The target is a SnoaL-like domain-containing protein from Rhizobiaceae.

Target sequence: MFMANTESINHAVIEALNARDFAALAGKVHEDVSISGIGEGMDNGRAALRDRLARHFEAFDESYGDALVMSDALGNNVAIRLTARGRSAAGDAYSKEKILLLELEEGAITRIAFFTGS

Starting minibinder sequence: SKKLKKKMKRLRKLIKKILEEDEDEDEDEEYESALINADDDDETESMTVKVKSKKQLKKIKKALKKVGIKNAYVYLKFKDGRKLVTKISDLQ

Computed backbone of the complex, before any changes:
């Protein structure tokens, strides 16, 4: 059996991020989801995911587009190249590339990691 | 949990009444919509509402307290294109 909805999960995650719909994200992730690349260090749990994302979007009005999805054969490791467009606290517009790494187990996301190029 | 879903059901009914009250003429309609992320322990639930005014949002803030939801994040979209993500307790 294949995980036929990998594309739909990827779109749902990006849509939830752009909508700041933390409940929709919580429905796609494991309860002990690992979170990194938002704030310092690493954290675990749906509550940590919500809190880190909320604080990030409080500081940056940032949205994601131009998704290019790269995955392994089973769809358990997905890298999404994104354009992150936003405004800083000072009001300056920016556009930069990010990689969003998703690891999945049985259709639930177990790791969300943001990587920003320097 | 099942407890947060019951609170959200009560909240939706209160919000529907708030939004159906017509306060049109003197009201500053600065908002387009709000997405409310309500939290209870490790559970979160959300709903999008077509809030139009600050007065309606203040009534929604009171409704959250009435149903016992102490922690909520709100994503506000303004008619002028501004967006704000914050805890609803931080709104004035």
């Amino acid at each position: 059996m294949f995980m036929a909805n990998t594309e739909s999960i990827n779109h749902a995650v990006i849509e939830a991020l752009n909508a700041r719909d933390f409940a929709a994200l919580a429905g796609k992730v494991h309860e002990d989801v690992s979170i990194s690349g938002i704030g310092e260090g690493m954290d675990n749990g749906r509550a940590a995911l919500r809190d880190r994302l909320a604080r990030h979007f409080e500081a940056f009005d940032e949205s994601y587009g131009d998704a290019l999805v790269m995955s392994d054969a089973l769809g358990n490791n997905v890298a999404i190249r994104l354009t992150a467009r936003g405004r800083s606290a000072a009001g300056d517009a920016y556009s930069k590339e990010k990689i969003l790494l998703l690891e999945l187990e049985e259709g639930a996301i177990t790791r969300i990691a943001f990587f920003t190029g320097s | 949990s099942k407890k947060l879903k019951k609170k959200m059901k009560r909240l939706r009914k209160l919000i529907k009444k708030i939004l159906e009250e017509d306060e049109d003429e003197d009201e500053d309609e600065e908002y387009e919509s709000a997405l409310i992320n309500a939290d209870d322990d490790d559970e979160t639930e959300s709903m999008t509402v077509k809030v139009k005014s600050k007065k309606q949002l203040k009534k929604i803030k009171k409704a959250l307290k009435k149903v016992g939801i102490k922690n909520a994040y709100v994503y506000l979209k303004f008619k002028d294109g501004r967006k704000l993500v914050t805890k609803i307790s931080d709104l004035q």

All structures and binding outcomes described here are computational predictions, and none comes from an experiment.

## Trial 1: positions 73 and 87

The starting binder, our first incumbent, receives Y73D in strand 3 and K87N in strand 4. Computed binding goes down sharply. In the incumbent, Y73 rests against target F22, R50 and A54 and hydrogen-bonds to target D51, while K87 has no lasting contact. The variant cannot be placed reliably on the target. Trading an aromatic ring for a short acid near D51 is the likelier cause, though the two replacements are not tested apart.

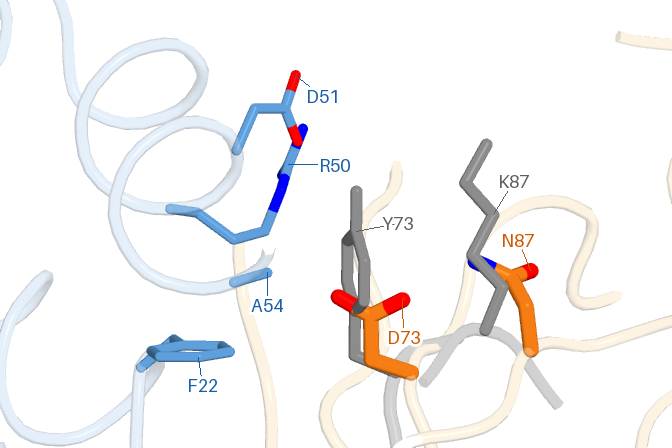
Y73D and K87N, overlaid on the incumbent's pose near target F22, R50, D51 and A54, with old side chains gray, new ones orange and target residues blue. These views use one predicted model apiece and draw its polar contacts as dashes; the text goes by what most predictions agree on, which may be fewer bonds.

## Trial 2: positions 35 and 46

With L35R in strand 1 and S46G in strand 2, the design ranks far worse than the incumbent. Both original residues meet target D21: L35 lies against it and S46 hydrogen-bonds to it. No dependable complex is predicted for the variant. Glycine has no hydroxyl to offer and tends to destabilize a strand, which could explain the loss, but this trial alone cannot clear the arginine.

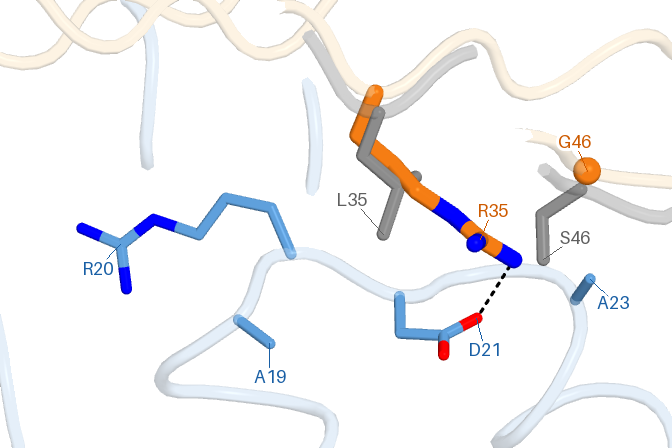
L35R and S46G beside target A19, R20, D21 and A23.

## Trial 3: position 48

T48P puts a proline in strand 2, and computed binding goes up. Neither threonine nor proline makes a consistent contact with the target here, so the contacts do not explain the gain. Proline restricts the backbone and might act through the binder's own shape. The T48P design becomes the incumbent.

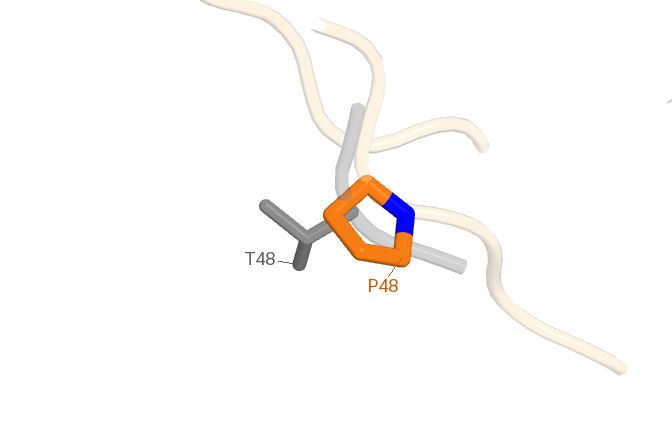
T48P, with no target residue near enough to be drawn.

## Trial 4: positions 45 and 72

Combining E45K in strand 2 with A72I in a loop gives a design that ranks worse, and the incumbent stays. Binder residue 45 only grazes target A23, whichever charge it carries, and residue 72 has no regular target partner before or after. The interface offers no clear reason for the decline. The reversed charge or the added bulk may disturb the binder itself.

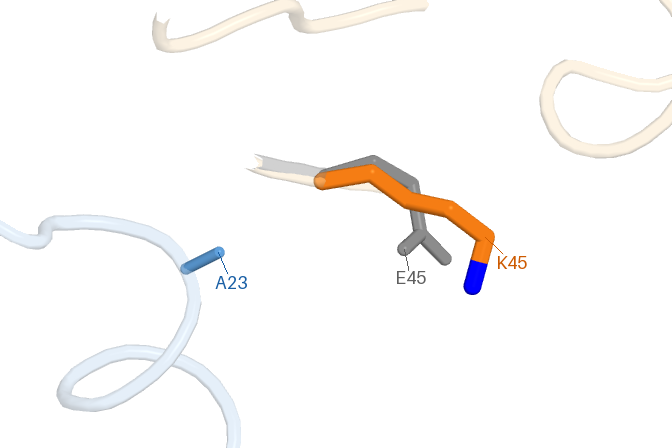
E45K next to target A23.

## Trial 5: position 83

The replacement K83F, in strand 4, sends computed binding a long way down. The incumbent's lysine lies against target D61, whereas the phenylalanine variant has no trustworthy bound position. Since this is the only change, the loss belongs to it. A rigid, nonpolar ring probably fits poorly beside this polar part of the target.

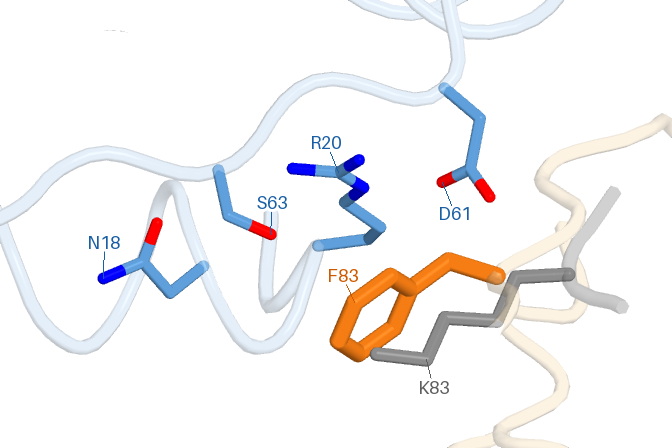
K83F among target N18, R20, D61 and S63.

## Trial 6: positions 44, 71 and 85

This trial joins T44I in strand 2, N71D in a loop and V85L in strand 4. The design ranks far better. Binder V85 touches target R20, A54 and F57, and the longer leucine keeps these while reaching F22 and E58. Binder I44 retains the threonine's contacts with target F22 and A23 and adds R50. Position 71 has no stable contact in either form.

Nearby, binder Y73 exchanges target F22 for E58, and binder K83 stops resting on target D61. Fuller nonpolar packing around F22 is a reasonable reading of the gain, although no single replacement can take the credit. All three pass into the new incumbent.

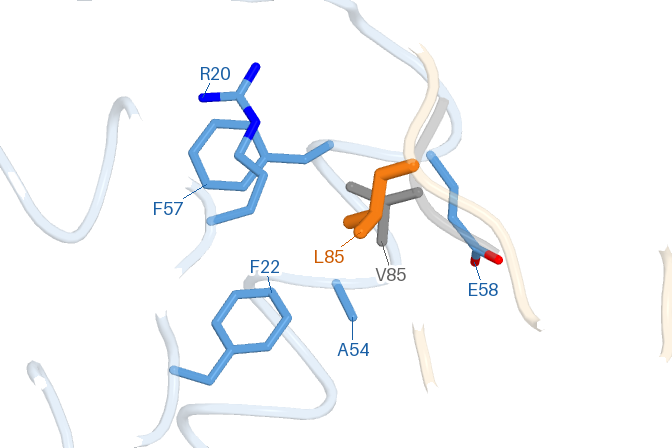
V85L with target R20, F22, A54, F57 and E58.

## Trial 7: positions 37, 39 and 75

N37E and D39Q in strand 1 accompany Y75G in strand 3, and computed binding goes down steeply. Binder N37 hydrogen-bonds to the backbone of target R20 and F22. Glutamate keeps only the bond to F22 and brings a negative charge close to target D21. Binder Q39 touches target A47 and R50 but lacks the salt bridge that D39 makes with R50, and G75 gives up the tyrosine's packing against target A19 and R20.

Elsewhere, binder D71 gains a salt bridge to target R50, binder K83 gains a backbone hydrogen bond to target D61 while nearing the like-charged R20, and binder L85 loses target E58. With so much altered, the damage cannot be assigned to one position.

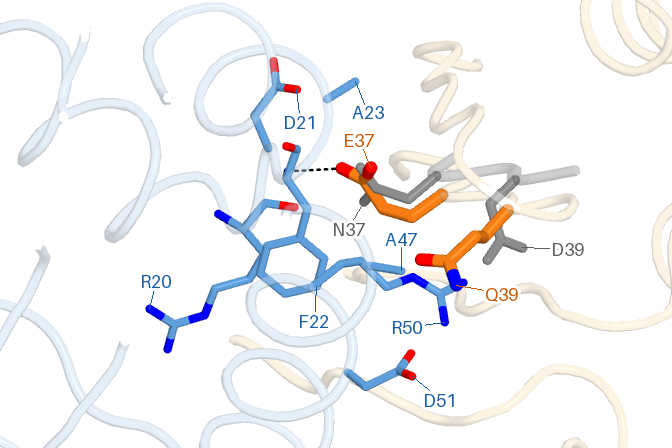
N37E and D39Q near target R20, D21, F22, A47 and R50.

## Trial 8: positions 35 and 87

After L35R in strand 1 and K87S in strand 4, computed binding is essentially unchanged, so the incumbent remains. The arginine still lies against target D21 and adds a salt bridge to it, while binder residue 87 skims target E58 as either lysine or serine. A new salt bridge need not help, perhaps because both charges must shed water to form it. The apparent tolerance of arginine also points to S46G as the problem in trial 2, although the surrounding design differs.

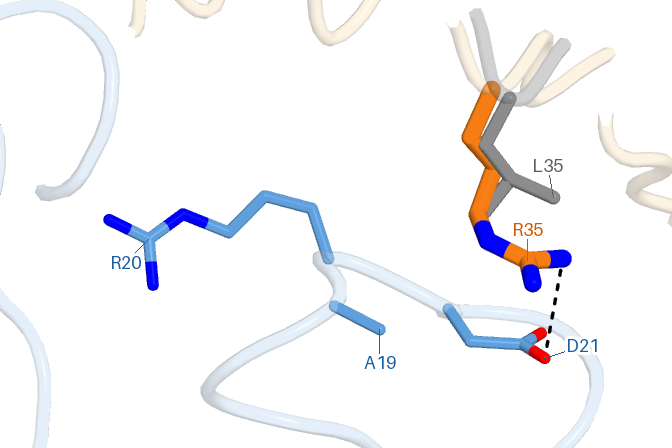
L35R alongside target A19, R20 and D21.

## Trial 9: positions 73 and 75

Strand 3 takes both Y73W and Y75A, and the result ranks better. The incumbent's Y73 contacts target R50, A54 and E58, whereas tryptophan covers F22, A54, R55 and E58. Alanine at binder position 75 keeps target R20 but lets go of A19. Binder K83 now hydrogen-bonds to the backbone of target N18 and makes a backbone hydrogen bond to D61, though it sits near the positive R20. Binder L85 loses target E58.

The broader ring may cover the target's helical surface better, and the smaller residue at 75 may let its neighbors settle. Their shares are unknown, and both enter the incumbent.

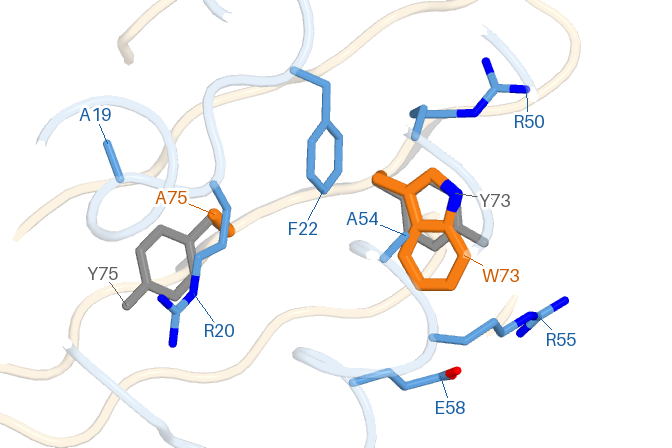
Y73W and Y75A with target A19, R20, F22, R50, A54, R55 and E58.

## Trial 10: positions 35 and 37

When strand 1 carries L35E and N37K, computed binding goes far down. No convincing bound arrangement emerges, so we must reason from the old contacts. Binder L35 touches target D21, which would tend to repel a glutamate. Binder N37 bonds to the backbone of target R20 and F22, a geometry that a long lysine is unlikely to reproduce. Either change could be responsible.

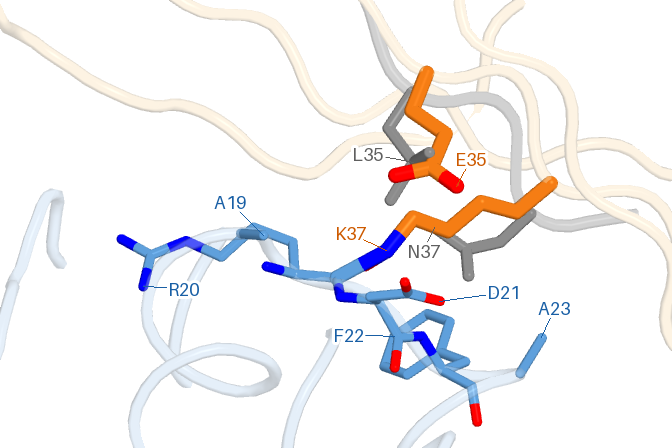
N37K and L35E near target A19, R20, D21, F22 and A23.

## Trial 11: position 37

N37D, alone in strand 1, ranks far worse than the incumbent. Aspartate still touches target F22 and bonds to its backbone. It even forms a salt bridge with target R50, which binder W73 now contacts too. What disappears is the hydrogen bond to the backbone of target R20. Asparagine's amide can both donate and accept hydrogen bonds, while the similarly sized carboxylate can only accept, so the site appears to need that dual ability.

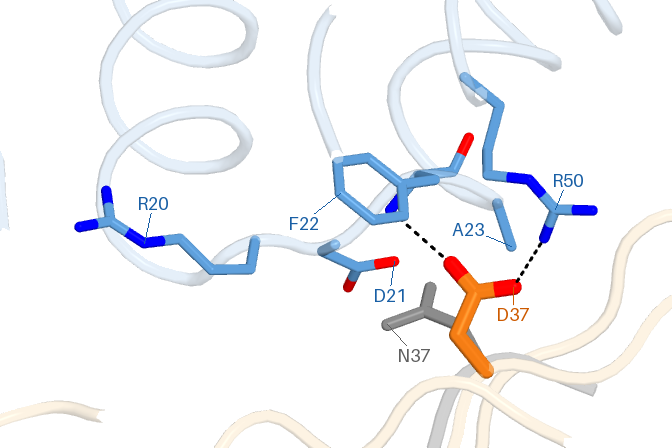
N37D with target R20, D21, F22, A23 and R50.

## Trial 12: positions 73 and 85

W73Y restores the tyrosine in strand 3 while L85F adds a ring to strand 4. Computed binding goes down by a wide margin. Tyrosine keeps target A54 and E58 but loses the tryptophan's contacts with F22 and R55. Phenylalanine retains all of the leucine's partners and adds target E58, yet touching more residues does not guarantee a better fit. Reduced coverage at 73, crowding at 85, or both may account for the result.

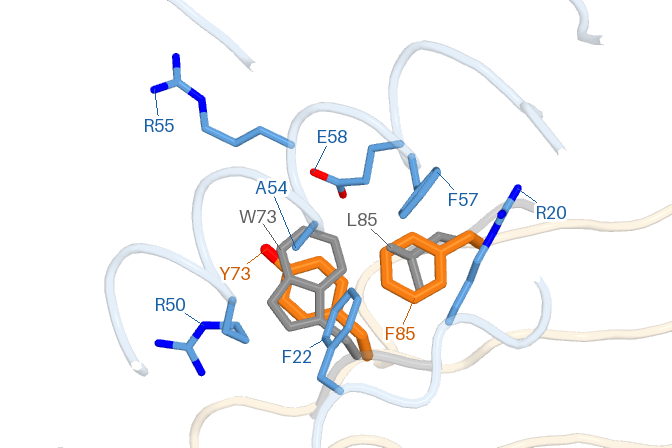
L85F and W73Y facing target R20, F22, A54, R55, F57 and E58.

## Trial 13: position 85

With L85R in strand 4, the binder ranks far worse. Leucine sits among target R20, F22, A54 and F57, and the arginine variant yields no reliable complex. The likely reason is that a charged group is costly to bury against this largely nonpolar patch, especially with the positive target R20 at its edge.

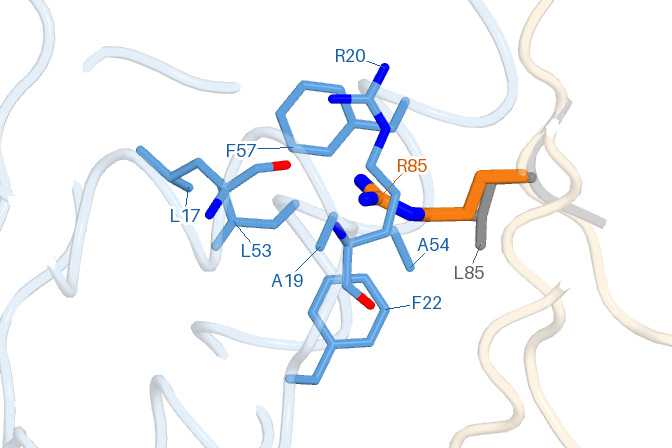
L85R, overlaid on the incumbent's pose, among target L17, R20, F22, L53, A54 and F57.

## Trial 14: position 83

K83F is tried in strand 4 of the present incumbent, and computed binding again goes down heavily. This time the new contacts can be read. Phenylalanine leans on target R20 and preserves the backbone hydrogen bond to D61, but the lysine's bonds to target S63 and the N18 backbone are gone. Either those lost bonds or the arrival of a bulky ring could be to blame.

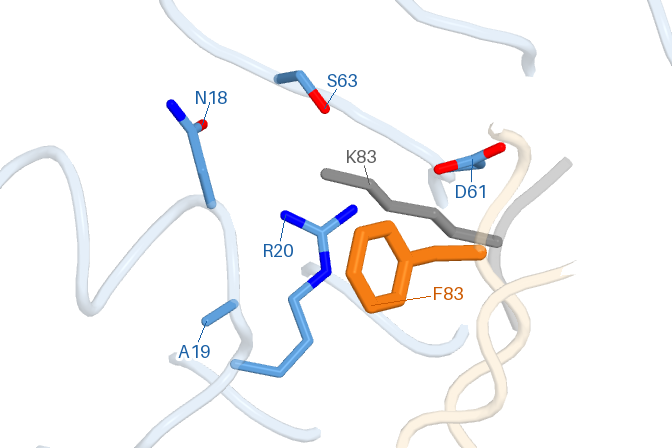
K83F beside target N18, A19, R20, D61 and S63.

## Trial 15: positions 35 and 45

L35F in strand 1 and E45Y in strand 2 introduce aromatic side chains, and the design ranks far worse. Binder residue 35 still rests on target D21, and residue 45 still only brushes target A23. These unchanged contacts leave the large loss unexplained. The rings may be awkward to accommodate on the binder's sheet, but that is conjecture.

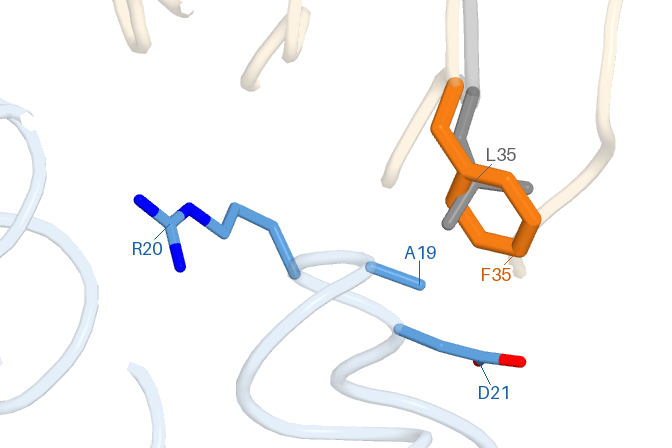
L35F next to target A19, R20 and D21.

## Trial 16: positions 37, 82 and 83

The replacements are N37M in strand 1 and R82Y and K83R in strand 4. Computed binding goes down greatly, and the variant's placement on the target is uncertain. Methionine lacks the amide with which N37 bonds to the target backbone, making it a natural suspect after trial 11. Binder R82 has only a glancing contact with target D61, but a larger group at 83 could also upset the bonds to target N18 and S63.

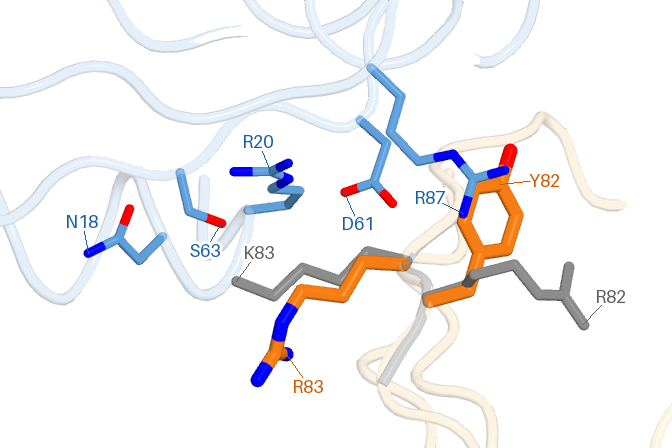
K83R and R82Y, overlaid on the incumbent's pose, near target N18, R20, D61, S63 and R87.

## Trial 17: position 83

K83S shortens a side chain in strand 4, and the design ranks about level with the incumbent, which is retained. Serine keeps the backbone hydrogen bond to target D61. It loses the bonds to target N18 and S63, but also removes a positive charge from beside R20. These effects may cancel, or each may be small. Because lysine proves dispensable, the K83F losses more probably reflect the ring's bulk or nonpolar character.

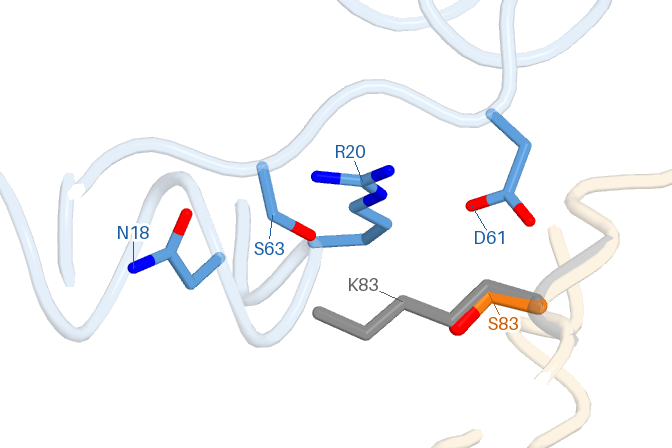
K83S among target N18, R20, D61 and S63.

## Trial 18: position 44

I44T returns a strand 2 residue to its starting identity, and computed binding holds roughly steady. The incumbent keeps isoleucine. Both side chains touch target F22 and A23, and threonine hydrogen-bonds to target R50 where isoleucine packs against it. This suggests that the gain in trial 6 owes more to V85L or N71D, with the contacts favoring V85L.

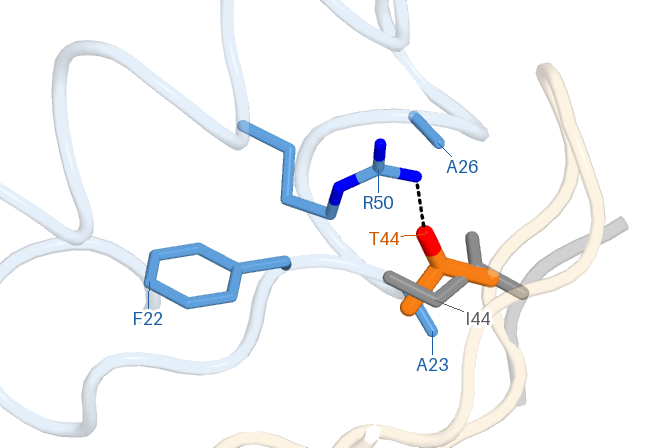
I44T with target F22, A23, A26 and R50.

## What the target asks of a binder

The best design overall is the incumbent from trial 9, carrying T44I, T48P, N71D, Y73W, Y75A and V85L. It ranks far better than the start, and its interface is predicted with confidence.

Final sequence: SKKLKKKMKRLRKLIKKILEEDEDEDEDEEYESALINADDDDEIESMPVKVKSKKQLKKIKKALKKVGIKDAWVALKFKDGRKLLTKISDLQ

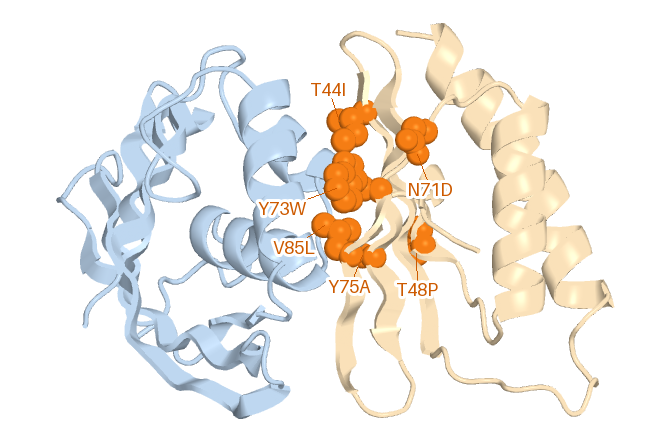
The whole final complex, with the target pale blue, the binder pale orange and side chains that differ from the start as orange spheres.

The predictions favor well-fitted nonpolar side chains over target F22, A54 and F57. Leucine at binder position 85 and tryptophan at 73, accompanied by alanine at 75, form the best combination tried. Arginine at 85 is strongly disfavored, while phenylalanine there and aspartate at 73 each appear in a poorly ranked pair.

Along target R20 to F22, the predictions favor precise hydrogen bonding. Binder N37 is the residue to preserve, since every variant that replaces it ranks far worse, even with aspartate alone. Binder S46, bonded to target D21, and binder D39, paired with target R50, also look worth keeping, although that evidence comes from combined replacements.

Other binder positions allow more choice: isoleucine or threonine at 44, leucine or apparently arginine at 35, and lysine or serine, but not phenylalanine, at 83. Proline at 48 raises computed binding without a lasting target contact. Overall, the predictions favor snug nonpolar packing and intact hydrogen bonds to the target backbone at R20 and F22 over additional salt bridges.